# Fitting a minibinder to the Clp R domain of ClpV1

How does a small protein grip a surface where oily side chains lie beside charged ones? Covering nonpolar groups releases water favorably, but covering a charge is costly unless it finds a partner. This site on the Clp R domain of ClpV1, an AAA+ ATPase from Pseudomonas aeruginosa, poses that problem for a 64-residue minibinder.

Target sequence: FGKLNSLAYKAIEAATVFCKLRGNPYVELVHWFHQILQLPDSDLHQIVRQSGIDPARLAKDLTEALDRLPRGSTSITDLSSHVEEAVERGWVYGSLMFGESQVRTGYLVIGILKTPSLRHALTGLSAEFAKLKVEALTERFD

Starting binder: RRERLERFIRRYRDFVKDFFLFRFFLVDRDGGFNGEERERIEEEIERKLDRNVERNLEVIEEAQ

Every structure and outcome here is computed, and none has been confirmed by experiment. Each candidate adds substitutions to the best binder so far, called the reference.

## F15->V/F22->Y

Problem: True or false: the F15->V/F22->Y candidate would outperform the starting binder.

Solution: False, it is predicted to fall far short. In the reference, binder F15 rests against target V87, E88 and W91, while F22, also on helix 1, meets target L4, Y9, I12 and E13. The candidate cannot be placed reliably on the target. Valine may leave a gap, or tyrosine's hydroxyl may fit poorly, but the effects cannot be separated. Neither substitution is kept.

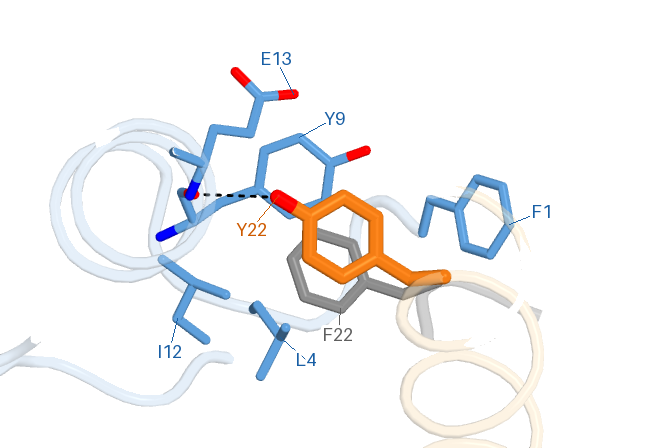
Binder F22->Y, with the old side chain gray, the new one orange, and target F1, L4, Y9, I12 and E13 blue. In every panel, a dashed line is a polar contact in that particular model; a bond that most other predictions lack is treated as absent in the text.

## L26->S/R55->E/A63->H

Problem: Any binding penalty from L26->S/R55->E/A63->H?

Solution: Yes, a predicted penalty, so the reference stands. On helix 1, serine gives up leucine's contacts with target E13, T16 and L79. On helix 2, reversing the charge at 55 trades a salt bridge with target E85 for one with R89, and H63 hydrogen-bonds to the backbone of target L96 and M97. The lost nonpolar packing may outweigh these new polar contacts.

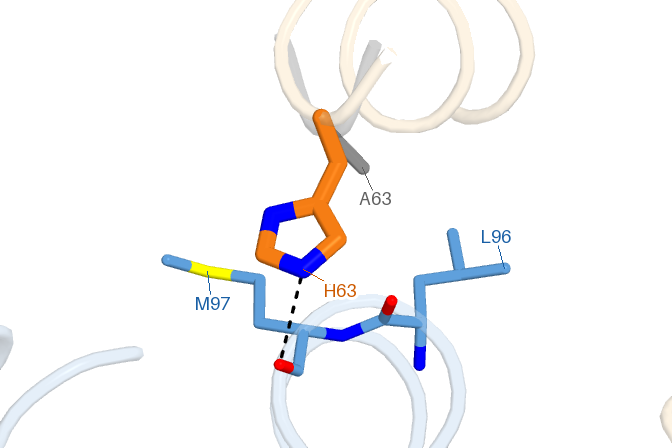
Binder A63->H beside target L96 and M97.

## V16->M

Problem: Can you tell me whether V16->M improves or worsens binding?

Solution: Neither; the prediction looks neutral, and valine stays. Methionine reaches from helix 1 to target E88, where valine has no lasting contact. However, binder F15 loses E88, R11 loses its hydrogen bond to target S95, and R23 loses its salt bridge with target E84. Gains and losses plausibly cancel.

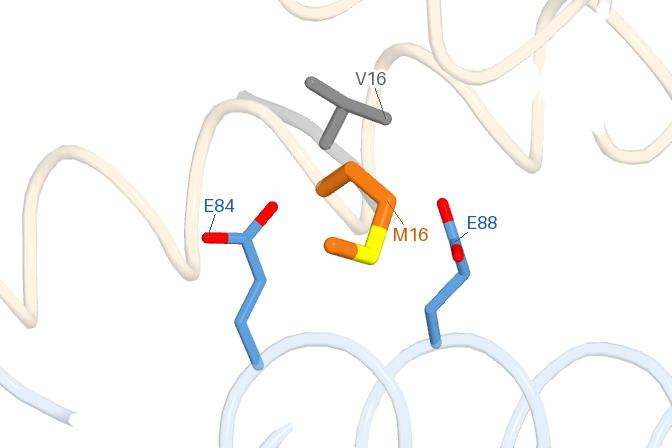
Binder V16->M near target E84 and E88.

## D18->E/R55->T

Problem: After D18->E/R55->T, how well does this binder bind?

Solution: Probably about as well as before, by prediction, and neither substitution is retained. The longer E18 on helix 1 leans on target K3. Threonine at 55 forfeits the salt bridge with target E85 but also removes a positive charge beside target R89, which may compensate.

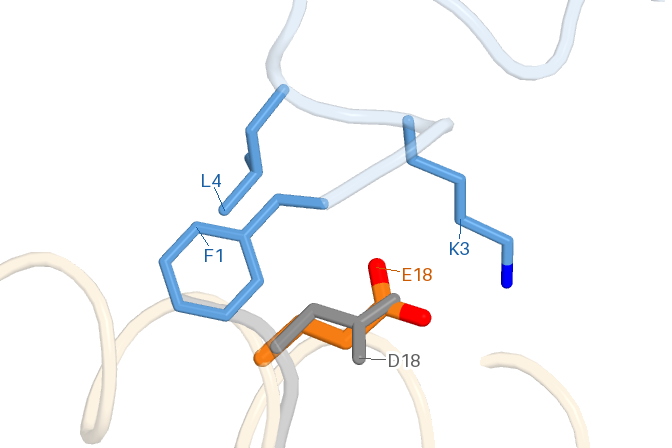
Binder D18->E with target F1, K3 and L4.

## F19->Y/V59->F

Problem: True or false: F19->Y/V59->F would beat the reference in binding.

Solution: False, it is expected to underperform and is set aside. Tyrosine at 19 on helix 1 keeps target L79, E84 and V87 but loses Y9. Phenylalanine at 59 on helix 2 keeps target V92 and Y93 but exchanges L96 for K114. Either the added hydroxyl or the bulkier ring could be disturbing the nonpolar fit.

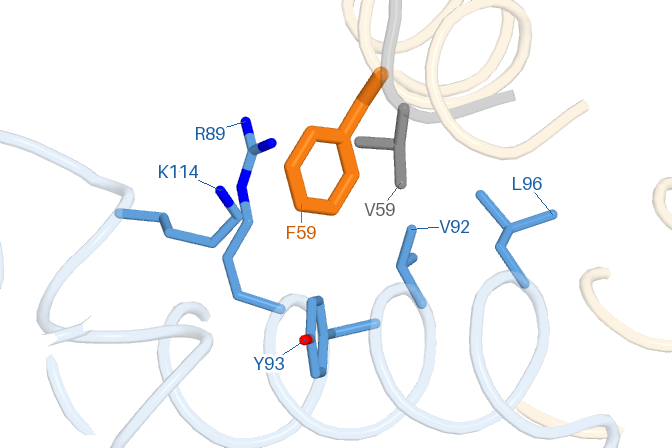
Binder V59->F among target R89, V92, Y93, L96 and K114.

## F15->I/V27->D/R55->D

Problem: Does F15->I/V27->D/R55->D carry a binding penalty?

Solution: Yes, a large predicted one, and the reference is unchanged. No dependable bound arrangement emerges, so only the old contacts offer clues. Like valine earlier, isoleucine removes the ring lying against target W91, which suggests that F15 matters. The aspartates may also be repelled, since binder position 27 lies near target D78 and position 55 near target E85.

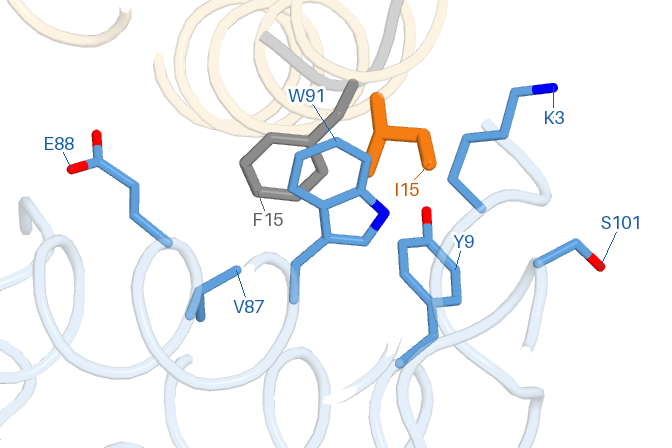
Binder F15->I with target residues including V87, E88 and W91.

## F8->V/Y12->F/V16->M

Problem: Does F8->V/Y12->F/V16->M improve or worsen binding?

Solution: It improves predicted binding, and this candidate becomes the reference. All three positions lie on helix 1. The smaller V8 still touches target W91. F12 gives up tyrosine's hydrogen bond to target E88 but adds contact with V92, while M16 reaches target V87 and E88. A better nonpolar fit is a plausible cause. Because V16->M alone is neutral, the gain seems to need at least one of its companions.

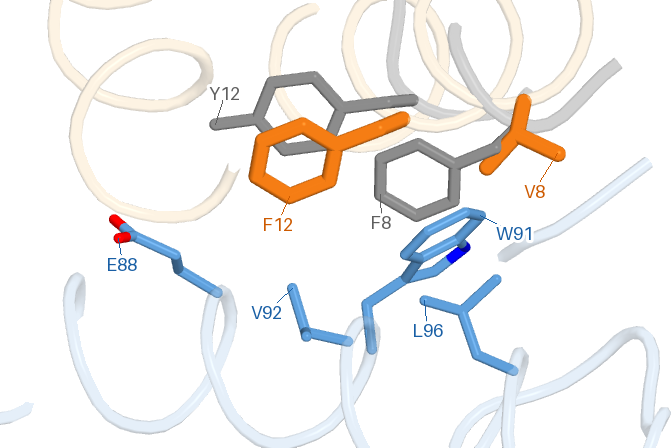
Binder Y12->F and F8->V with target E88, W91, V92 and L96.

## I41->A/N52->S

Problem: With I41->A/N52->S in place, how well does the binder bind?

Solution: Probably far better than before, the prediction says, and both helix 2 substitutions carry forward. Serine keeps asparagine's hydrogen bond to target E88 and also nestles against that residue. Binder R55 gains packing with target E85 and a backbone hydrogen bond with R89, so the shorter serine may let the helix settle closer. Position 41 has no persistent target contact before or after, so contacts cannot explain any share it has.

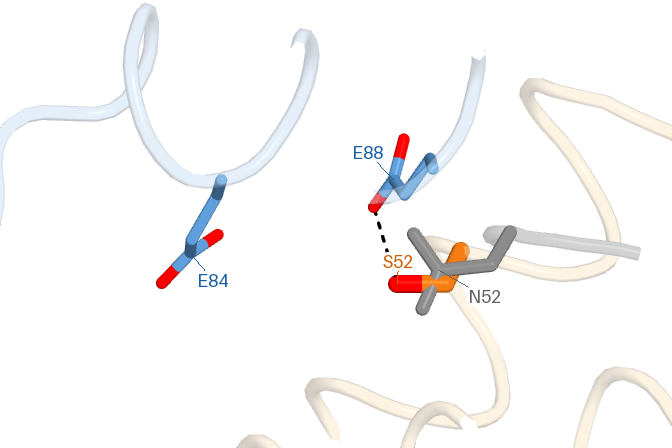
Binder N52->S beside target E84 and E88.

## F20->G/R23->M/K48->R

Problem: True or false: F20->G/R23->M/K48->R would bind better than the reference.

Solution: False, the two are predicted to tie, and the reference stays. Glycine removes binder F20's contact with target E84. M23 lies against target I12 and L79 but cannot keep arginine's salt bridge with D78. On helix 2, R48 pairs with target D78 in place of lysine's partner E84, perhaps offsetting that loss.

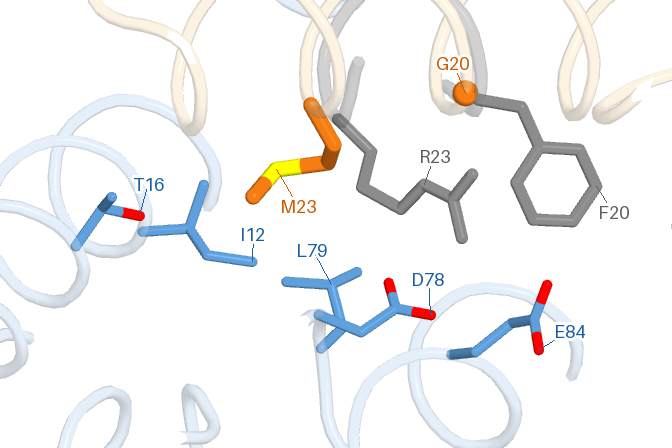
Binder R23->M and F20->G with target I12, T16, D78, L79 and E84.

## V8->Y/I60->F

Problem: Any cost to binding from V8->Y/I60->F?

Solution: Yes, a heavy computed cost, so both are discarded. Y8 adds hydrogen bonds to target S95 and the backbone of V92. Yet F60 loses isoleucine's contact with target L96, and binder R55 and N56 lose hydrogen bonds with target R89 and E88, respectively. Two large rings near the same patch may push helix 2 out of position.

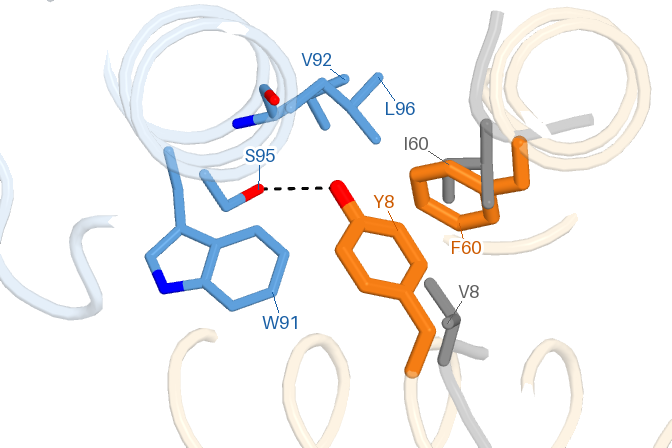
Binder V8->Y and I60->F around target W91, V92, S95 and L96.

## F12->Y/R23->A/V59->L

Problem: Can you tell whether F12->Y/R23->A/V59->L helps or hurts binding?

Solution: Neither; it is modelled as neutral and is not adopted. Y12 keeps target E88 and W91 but loses V92, while L59 shifts from target Y93 to R89 and V92. A23 still touches target L79 without bridging to D78, again hinting that this salt bridge is dispensable.

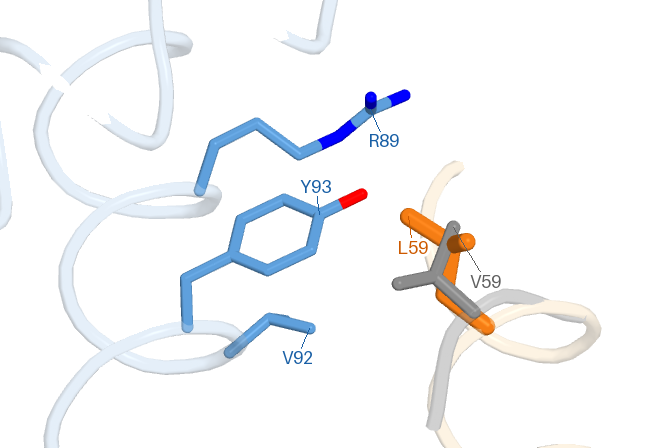
Binder V59->L next to target R89, V92 and Y93.

## K48->R

Problem: After K48->R alone, how well does this binder bind?

Solution: Probably slightly better, according to the prediction, making this the new reference. Lysine forms a salt bridge with target E84, whereas arginine reaches both D78 and E84. Its broad guanidinium group seems suited to spanning these carboxylates.

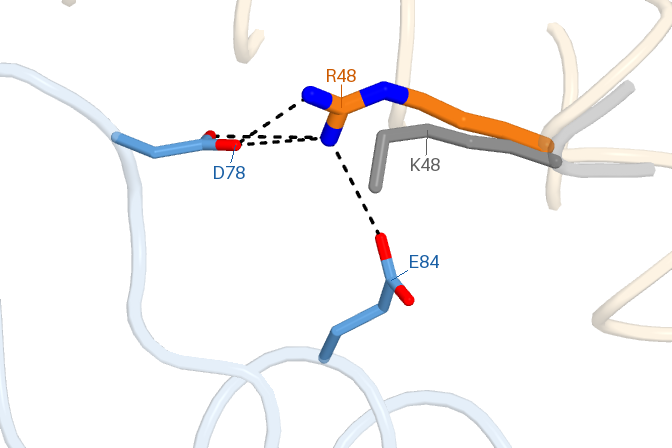
Binder K48->R with target D78 and E84.

## V27->I/A63->L

Problem: True or false: V27->I/A63->L would outperform the reference.

Solution: True, it is predicted to bind better, and both substitutions are kept. Where valine touches target I76, I27 also reaches D78 and L79. Where alanine touches target L96, L63 adds Y93. Larger aliphatic side chains appear to extend the packing at both ends of the interface, though their separate contributions are unknown.

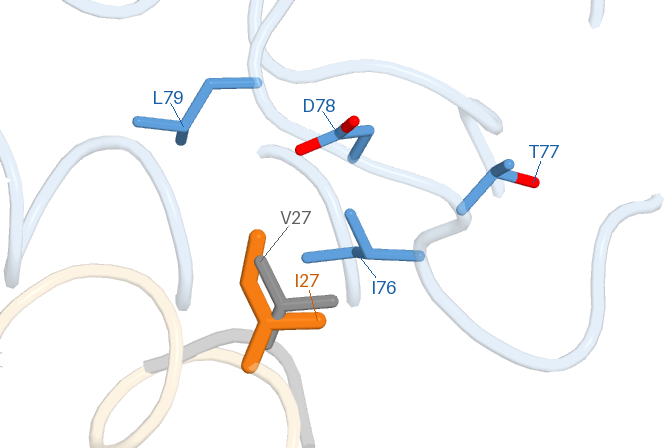
Binder V27->I beside target I76, T77, D78 and L79.

## R10->E/F22->L

Problem: Is there a binding penalty for R10->E/F22->L?

Solution: None is predicted, and no bonus either, so the reference holds. Position 10 on helix 1 makes no stable target contact with either charge. L22 touches target L4 instead of Y9, I12 and E13, while binder F15 picks up Y9 and binder D14 forms a salt bridge with target K3. These shifts may make up for the missing ring.

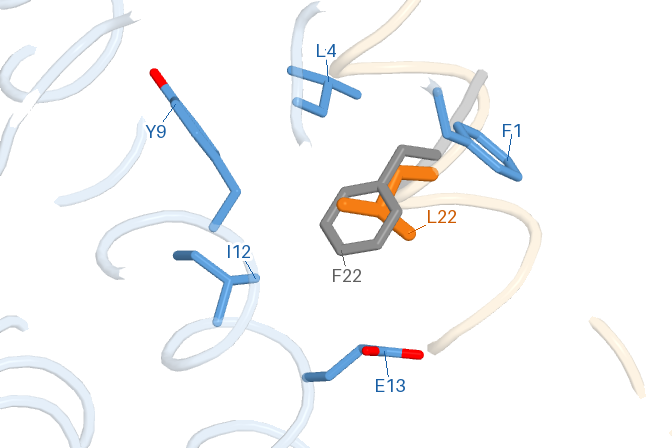
Binder F22->L with target F1, L4, Y9, I12 and E13.

## What this target asks of a binder

The best design carries F8->V/Y12->F/V16->M/V27->I/I41->A/K48->R/N52->S/A63->L. Its interface is confidently modelled, and it is predicted to bind far better than the start.

Final binder: RRERLERVIRRFRDFMKDFFLFRFFLIDRDGGFNGEERERAEEEIERRLDRSVERNLEVIEELQ

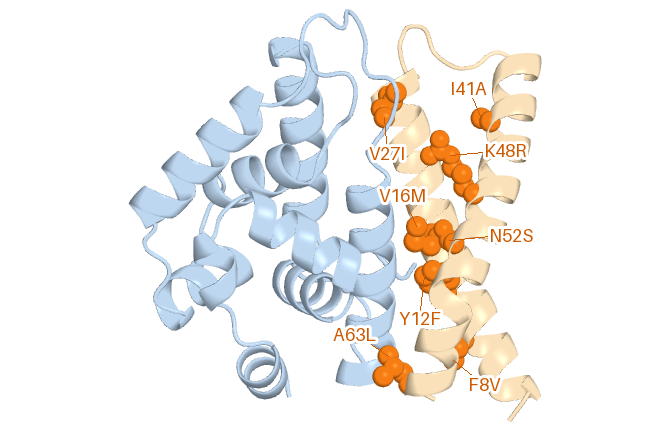
The whole final complex, with the target pale blue, the binder pale orange, and side chains that differ from the start as orange spheres.

On binder helix 1, the predictions favor a nonpolar face. V8, F12, F15 and M16 cover the patch around target V87 and W91, while F19, L26 and I27 extend it toward target L79, T16 and I76. Binder position 22 appears to accept leucine as well as phenylalanine, and position 23 need not be charged.

On helix 2, they favor polar partners for the target's acids, with arginine at 48 for target D78 and E84 and a small serine at 52, tested only alongside A41, for target E88. Farther along, aliphatic V59, I60 and L63 suit target V92, Y93 and L96.

They disfavor candidates that replace binder F15 with a branched aliphatic residue, shrink L26 to serine, put acids at 27 or 55, or add rings at 59 or at 8 and 60 together. Each warning comes from combined substitutions, so the blame on any one position remains an inference.